# An antibody Fv against a cytotoxin from Sulfobacillus thermosulfidooxidans

The site on this cytotoxin posed a problem of mixed chemistry. Its helices, strands and loops placed aliphatic and aromatic side chains among both acidic and basic ones, so an antibody had to cover nonpolar surface while finding partners for the charges it buried. All structures and binding effects described here were computed, and none was measured.

Target sequence: MLIVNDKPIIRSKRFDRMYQRLPAVAQAAIDRAIHLHFCRRIPTRAAPLQTHAGLWELRAGPWRVTFKPMPDGIILRACGPHDRTLARP

Starting Fv: VH: EVQLVQSGAEVKKPGESLKISCKGSGYTFAYFEIGWVRQMPGKGLEWMGIIYPGHSDIRYSPSFQGQVTISADKSISTAYLQWSSLKASDTAMYYCARMYFPMYGYDFWGQGTLVTVSS VL: DIVMTQSPDSLAVSLGERATINCKSSQSLALGGGGVYRLAWYQQKPGQPPKLLIYWGSERASGVPDRFSGSGSGTDFTLTISSLQAEDVAVYYCQQYYGGLATFGQGTKVEIK

Folding the sequences together gives this model.
Amino acid sequence: MLIVNDKPIIRSKRFDRMYQRLPAVAQAAIDRAIHLHFCRRIPTRAAPLQTHAGLWELRAGPWRVTFKPMPDGIILRACGPHDRTLARP
Amino acid sequence: EVQLVQSGAEVKKPGESLKISCKGSGYTFAYFEIGWVRQMPGKGLEWMGIIYPGHSDIRYSPSFQGQVTISADKSISTAYLQWSSLKASDTAMYYCARMYFPMYGYDFWGQGTLVTVSS
Amino acid sequence: DIVMTQSPDSLAVSLGERATINCKSSQSLALGGGGVYRLAWYQQKPGQPPKLLIYWGSERASGVPDRFSGSGSGTDFTLTISSLQAEDVAVYYCQQYYGGLATFGQGTKVEIK
Repeated sequence: MLIVNDKPIIRSKRFDRMYQRLPAVAQAAIDRAIHLHFCRRIPTRAAPLQTHAGLWELRAGPWRVTFKPMPDGIILRACGPHDRTLARP
Repeated sequence: EVQLVQSGAEVKKPGESLKISCKGSGYTFAYFEIGWVRQMPGKGLEWMGIIYPGHSDIRYSPSFQGQVTISADKSISTAYLQWSSLKASDTAMYYCARMYFPMYGYDFWGQGTLVTVSS
Repeated sequence: DIVMTQSPDSLAVSLGERATINCKSSQSLALGGGGVYRLAWYQQKPGQPPKLLIYWGSERASGVPDRFSGSGSGTDFTLTISSLQAEDVAVYYCQQYYGGLATFGQGTKVEIK
């Protein structure tokens, strides 16, 4: 049985625009990383960003997702190739 | 408890406009997508389109692009499906359903709105 | 557009026996790797809205009995009911989500033989 995350995932407009422009393989990797980390709570490759207090990165193979935990949800901020995503998280 | 409650059945004539509604409760409406699904009498399910009310991202099936308008008002937790000019072929049951982004499955469904269009 | 084709269109199975429903996509859904297939299965009984059974090809939704299982990859997916019960008489639909769009299969009616 799947354990669903207690906090909803909130997609920012910026995240959605970046996500929609990615190839299908990237979208699927990102989906899997988000599902495993937030929904299944399986040990993850998430880490806080040293340069931005309160922001986190999640690794999805060669791809990255940046997010911010909030009291009422998890805001997805950006996604894509490592360098582009982390340049403006 | 999550609920999607749809507006009541409609009997219309060809050429008339119609706007049906889907009100979500028991969850934060703006954070989940709402899809619309048509089921013609005796037929299968047809995906019409989807809206993310959080920032009004809307996508349509190619078969329905230009045929209907999907919208939402997150201040009243309500999604809409709208026709400017109904046809007899629009006679069907219309469902709204909630999708959780990383799941890509519709986990809660409205009760359906029966639309009958006849001369 | 991705076309989802189910087989068979209808299926008669004795109580307690296995029912198997196939769903084939016109394009591979395996692009994500790692077992992420944006494919769901639904059960619809007469006069009711559909009910989600399976998502991601093989994950059971909350409250779905373990006699329901999903499997497959690429273009070929299967819903299995390991021991058919009377309450399982329904029409079953597969549904994919790809490129921001979803598509349902045409449905498979399951009846008791």

Numbering is sequential along each chain. Antibody residues carry HC (heavy chain) or LC (light chain), and residues without a prefix belong to the target. Each round was compared with the parent sequence, the best design up to that point.

## Round 1: HC Y31R + HC Y52R + LC L31M + LC Y55R

Judged against the parent sequence, this variant's predicted hold on the target was far looser, and no reliable bound arrangement emerged. In the parent, HC Tyr31 had covered Pro8 and Ile10, HC Tyr52 had lain against Arg11 and hydrogen-bonded to its backbone, LC Leu31 had touched Ala24, and LC Tyr55 had met Leu2 and His35. Replacing three contacting rings with cations, one beside Arg11, plausibly cost packing and added repulsion.

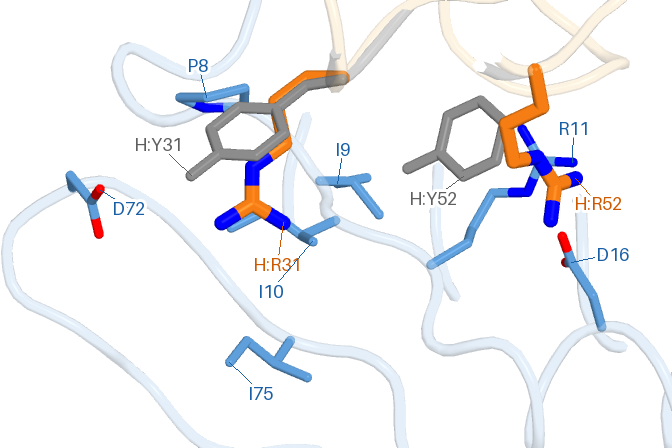
HC Y31R and HC Y52R laid onto the parent's pose near Pro8, Ile10, Arg11 and Asp72, with old side chains gray, new ones orange and target residues blue. Only one of the repeated predictions is pictured each time, with dashes for its possible hydrogen bonds; a bond that most other predictions lack is treated as absent in the text.

## Round 2: HC Y31F + LC G34R

With these two mutations, the Fv was predicted to bind less strongly. HC Phe31 still covered Pro8 and Ile10 but lacked the hydroxyl that had bonded to Asp72. In CDR-L1, the backbone hydrogen bond from LC Gly34 to Arg32 disappeared, and the new arginine found no lasting partner. HC Tyr104 also lost its bond to Asp31, so several polar losses may have contributed.

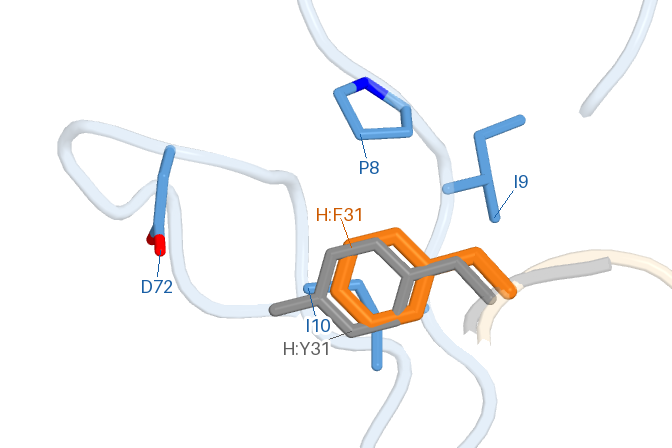
HC Y31F beside Pro8, Ile9, Ile10 and Asp72.

## Round 3: HC Y52R + LC G34Y

The predicted comparison heavily favored the parent sequence, and the variant could not be placed with confidence. An arginine again replaced the CDR-H2 tyrosine lying against Arg11, while a bulky ring replaced the glycine bonded to Arg32. Charge repulsion or crowding could each have been responsible.

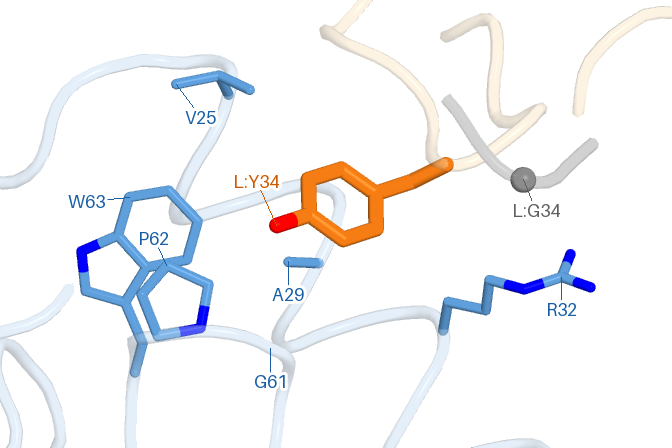
LC G34Y near Val25, Ala29, Arg32 and Trp63.

## Round 4: HC F101T + LC G34E

Given this pair, the model expected greatly diminished binding and found no dependable pose. HC Phe101, in CDR-H3, had nestled among Arg11, Phe15, Tyr19 and Ile34. A small, polar threonine would probably have left that largely nonpolar recess underfilled, although the glutamate replacing the glycine beside Arg32 may have shared the blame.

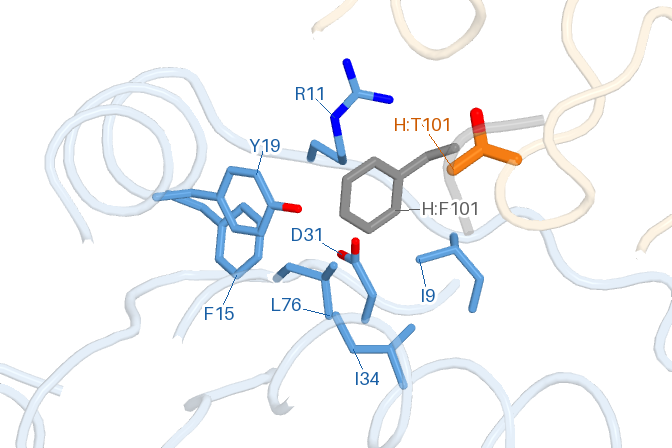
HC F101T among Ile9, Arg11, Phe15, Tyr19, Ile34 and Leu76.

## Round 5: HC F32Y + HC G54H + LC G34S + LC W56Y

In this variant, the predicted association with the target was stronger, and it became the parent sequence. HC Gly54 had made no persistent contact, whereas histidine there reached Ile10 and hydrogen-bonded to the Arg11 backbone. HC Tyr32 kept the Pro8 contact, and HC Pro102 gained one with His35.

The light chain gave up interactions. LC Ser34 only grazed Ala28 and Arg32, and LC Tyr56 retained His35 but not the tryptophan's contacts with Asp31 and Arg32. The added histidine offered a plausible explanation for the gain, but no mutation was tested alone.

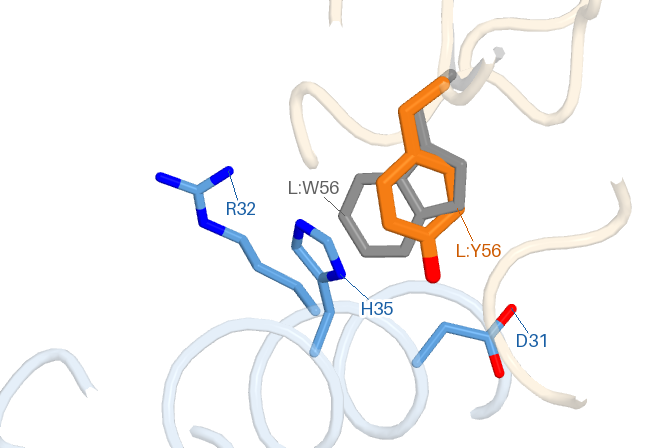
LC W56Y beside Asp31, Arg32 and His35.

## Round 6: HC R59N + HC R98K

These mutations were expected to weaken the complex. HC Arg59 had only brushed Gln20, and the shorter asparagine lost even that. Neither arginine nor lysine at HC 98 engaged the target steadily. The contacts explained little, though an arginine at the base of CDR-H3 often supports the loop's shape.

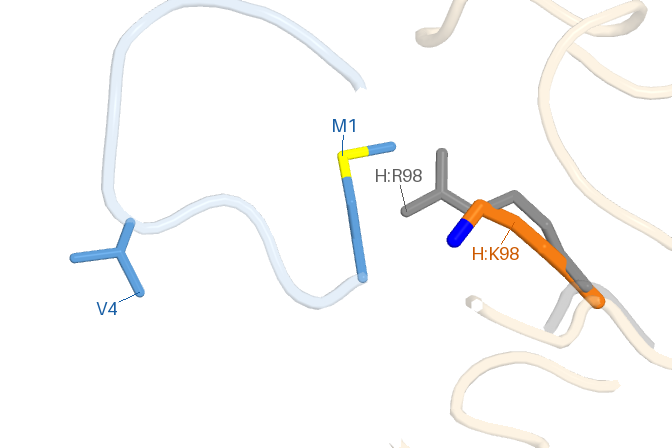
HC R98K with Met1 and Val4.

## Round 7: HC H55Y + HC Y104W

Judged against the parent sequence, the modelled hold was firmer, and both mutations were carried forward. Like the histidine before it, HC Tyr55 lay against Lys13 and Asp16 and hydrogen-bonded to Asp16. HC Trp104 kept a hydrogen bond to Asp31 and rested against Tyr19, to which the tyrosine had hydrogen-bonded.

Elsewhere, LC Arg38 gained a bond to Gln27 and HC Asp57 no longer sat close to the like-charged Asp16, although HC His54 lost its backbone bond. Larger rings that still supplied hydrogen-bond donors appeared to suit both aspartates' surroundings.

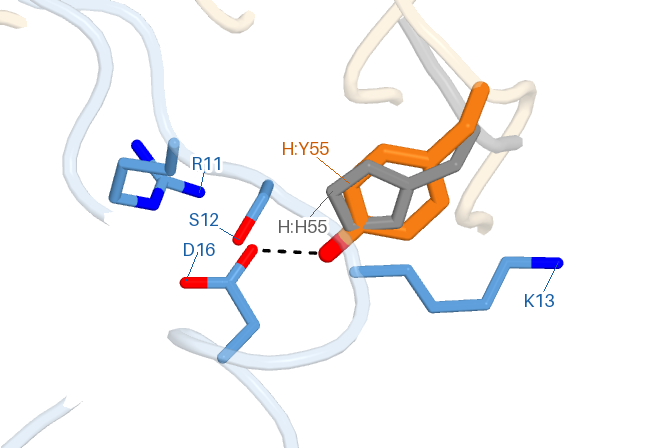
HC H55Y beside Arg11, Ser12, Lys13 and Asp16.

## Round 8: HC Y100V + LC R38K

Edited in this way, the Fv was predicted to bind more strongly, and the variant became the parent sequence. HC Tyr100 had by then been resting on Ile3, and the compact valine met Leu2 instead. LC Lys38 preserved the arginine's hydrogen bonds to Tyr19 and Gln27 but gave up packing against Gln27 and the salt bridge to Asp31.

HC Tyr31 regained an Asp72 bond that had lapsed, HC Arg59 settled against Gln20, and HC Asp57 returned near Asp16. These mixed changes did not clearly explain the gain, though smaller side chains may have eased the fit.

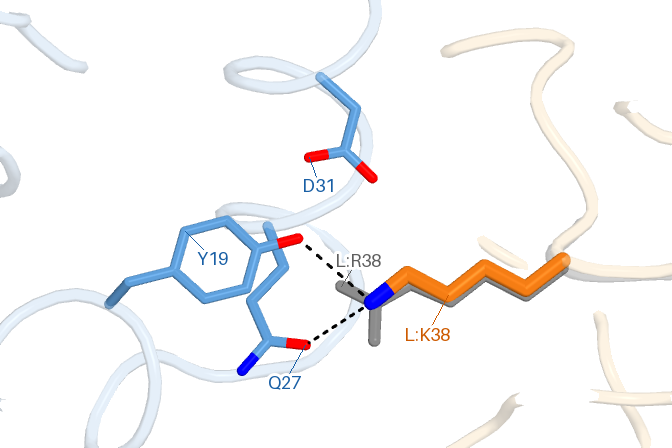
LC R38K beside Tyr19, Gln27 and Asp31.

## Round 9: HC Y31W + HC D107V

In predicted binding, the advantage went to the parent sequence. HC Trp31 covered Pro8, Ile10 and Asp72 without the tyrosine's hydrogen bond. In CDR-H3, HC Asp107 had contacted Met1 and Leu2 and bonded to the Leu2 backbone, whereas valine scarcely reached Leu2. HC Val100 also lost Leu2, and HC Phe101 lost Tyr19. Added hydrophobicity apparently did not repay the missing polar bonds.

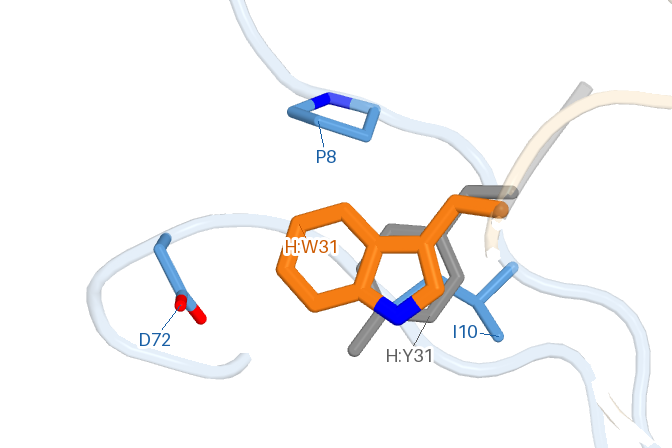
HC Y31W beside Pro8, Ile10 and Asp72.

## Round 10: HC E33D + LC Y55K

Given these mutations, the model expected diminished binding. The shorter HC Asp33 preserved the salt bridge to Arg11. The framework residue LC Tyr55 had packed against Leu2 and His35 and hydrogen-bonded to His35, and lysine did neither. HC Val100 and HC Met103 also lost Leu2, and HC Tyr31 lost its Asp72 bond. The missing ring seemed the likelier cause.

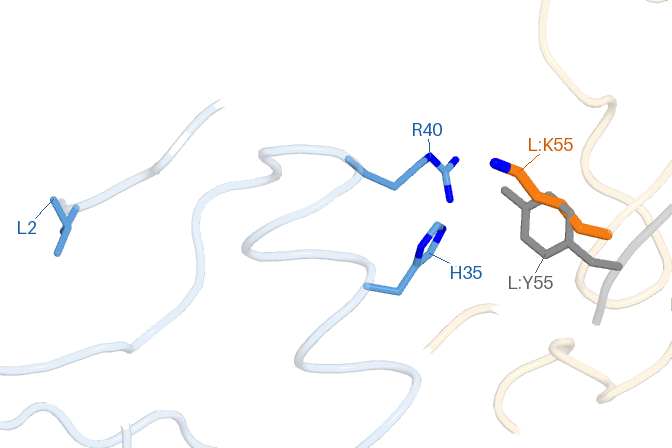
LC Y55K near Leu2, His35 and Arg40.

## Round 11: HC Y32M + HC R98D

In this variant, the computed association was much weaker than in the parent sequence. Methionine abandoned the Pro8 contact made by HC Tyr32. HC 98 still had no steady target contact, yet HC Asp107 lost its hold on Leu2 and HC Tyr31 its bond to Asp72. The charge reversal may have disturbed CDR-H3 from within, consistent with a supporting role for the arginine.

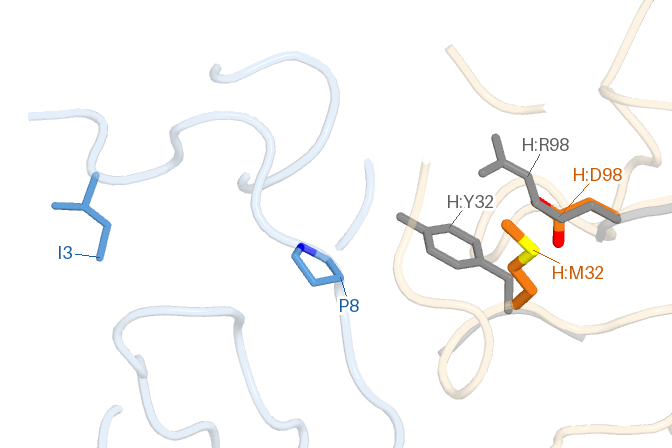
HC Y32M and HC R98D with Ile3 and Pro8.

## Round 12: HC Y31F + HC Y32W + HC Y55N + HC P102L

This combination was expected to weaken the complex severely. HC Phe31 again lacked the Asp72 bond, while HC Trp32 kept Pro8 and HC Leu102 kept the proline's contacts with Asp31, Ile34 and His35. HC Asn55 retained the Asp16 bond and added backbone bonds to Arg11 and Lys13, but no longer packed against Ser12 or Asp16.

The pose shifted, bringing LC Leu31 against Asp31, Arg32 and His35 while HC Phe101 lost Phe15 and Tyr19. The new contacts apparently could not offset a poorly seated phenylalanine.

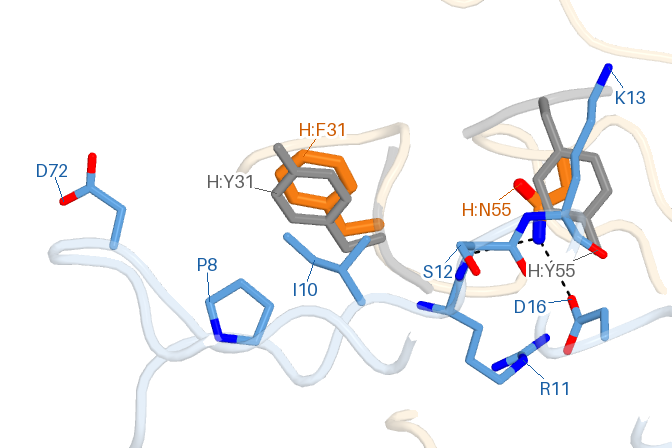
HC Y55N and HC Y31F with Pro8, Ile10, Arg11, Lys13, Asp16 and Asp72.

## Round 13: LC E59Q + LC S62L

The predicted hold was neither clearly firmer nor looser, so the parent sequence stayed. In CDR-L2, neutral LC Gln59 gave up the salt bridge to Arg40. LC Leu62 packed against Met1, which serine had only grazed, and formed a backbone-to-backbone hydrogen bond with it. The changes may have cancelled, or both may have mattered little.

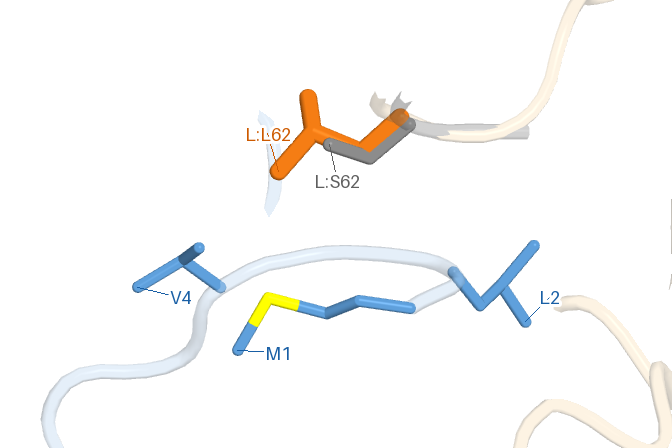
LC S62L near Met1, Leu2 and Val4.

## Round 14: HC Y52K + HC Y55I + HC R98T + LC S34N

With these mutations, the Fv was predicted to bind far less strongly, and its position on the target was uncertain. They removed the tyrosines engaging Arg11 and Asp16, replaced the arginine at the CDR-H3 base, and enlarged a serine that had hardly touched Arg32. No single cause could be assigned, but every variant with a cation at HC 52 had lost a credible pose.

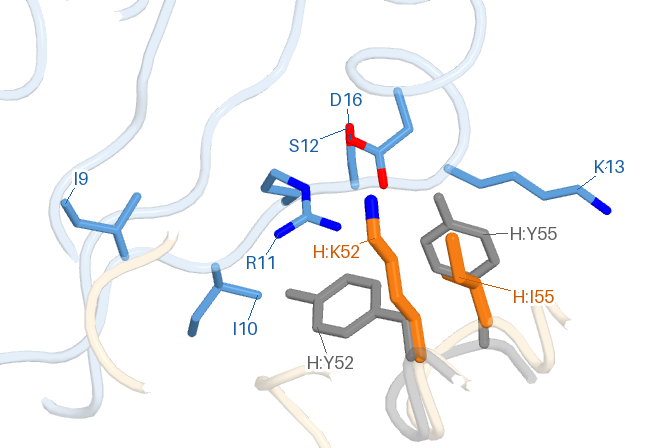
HC Y55I and HC Y52K laid onto the parent's pose near Ile10, Arg11, Lys13 and Asp16.

## Round 15: HC F108W + LC E59Y

The predicted comparison was roughly a tie, and the parent sequence was retained. HC Trp108 met Met1 as phenylalanine had. LC Tyr59 exchanged the Arg40 salt bridge for packing against His35 and Arg40. Elsewhere, HC Tyr32 gained Ile3, while HC Arg59 lost packing with Gln20 and LC Tyr98 with Ala24. The salt bridge again appeared replaceable.

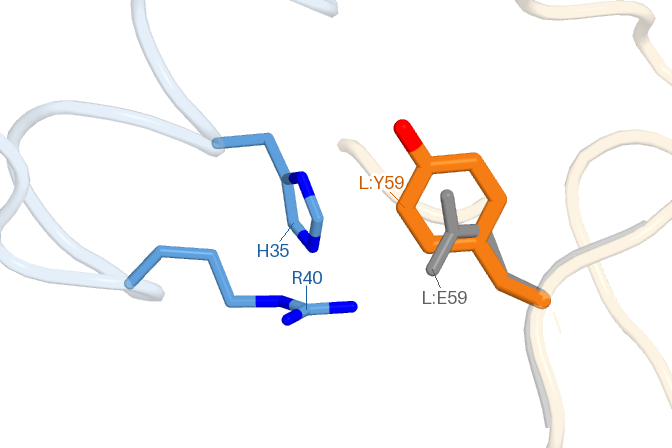
LC E59Y beside His35 and Arg40.

## Round 16: HC M103Y + LC Y55Q

Given this pair, the model expected diminished binding. HC Tyr103 kept the methionine's contacts with His35 and Cys39 and hydrogen-bonded to His35, but lost Leu2. LC Gln55 lost both of the tyrosine's partners, Leu2 and His35. Although LC Glu59 gained a bond to His35, HC Val100 lost its Leu2 packing and HC Asp107 its backbone bond, suggesting that the grip around Leu2 had loosened.

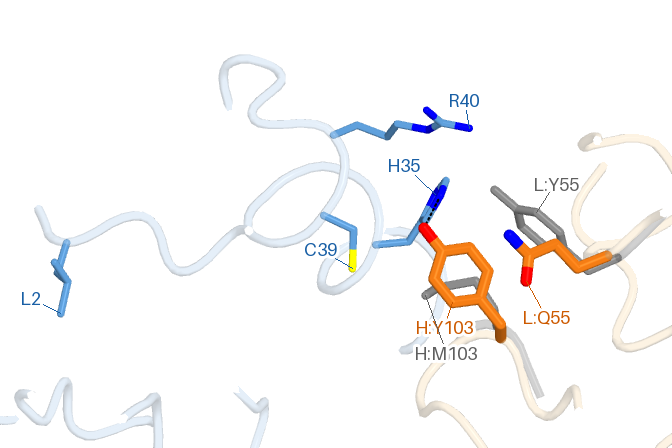
HC M103Y and LC Y55Q around Leu2, His35, Cys39 and Arg40.

## The resulting design

The round 8 variant was the best overall, with a confidently modelled interface and far stronger predicted binding than the starting Fv. It carried HC F32Y + G54H + H55Y + Y100V + Y104W and LC G34S + R38K + W56Y.

Final Fv: VH: EVQLVQSGAEVKKPGESLKISCKGSGYTFAYYEIGWVRQMPGKGLEWMGIIYPHYSDIRYSPSFQGQVTISADKSISTAYLQWSSLKASDTAMYYCARMVFPMWGYDFWGQGTLVTVSS VL: DIVMTQSPDSLAVSLGERATINCKSSQSLALGGSGVYKLAWYQQKPGQPPKLLIYYGSERASGVPDRFSGSGSGTDFTLTISSLQAEDVAVYYCQQYYGGLATFGQGTKVEIK

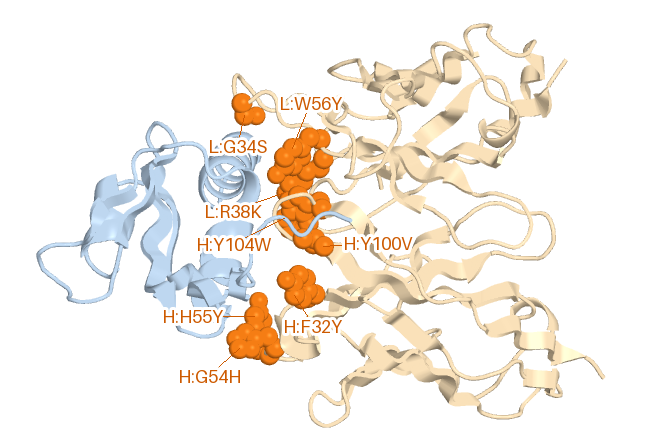
The whole final complex, with the target pale blue, the Fv pale orange and side chains that differ from the start as orange spheres.

## What the target asked of a binder

Because mutations came in groups, these preferences remained inferences. The predictions favored a large nonpolar ring at HC 101, seated among Ile9, Arg11, Phe15, Tyr19, Ile34 and Leu76. Around Leu2 and His35, they favored nonpolar packing from HC Val100, HC Met103 and LC Tyr55, with HC Asp107 bonding to the Leu2 backbone.

At the charged residues, they favored rings that also donated hydrogen bonds: HC Tyr31 at Asp72, HC Tyr55 at Asp16 and HC Trp104 at Asp31. Arg11 was met by HC Tyr52 and an acid at HC 33. Rings at HC 32 and HC 54 covered Pro8 and Ile10, and LC Lys38 bonded to Tyr19 and Gln27. LC 59, LC 62 and HC 108 appeared more permissive.

The predictions disfavored variants that put a cation at HC 52, shrank HC Phe101, or replaced HC Tyr31, LC Tyr55 or HC Arg98, even though that arginine made no steady target contact. Additional hydrogen bonds did not rescue designs that lost packing around Leu2 or HC Phe101.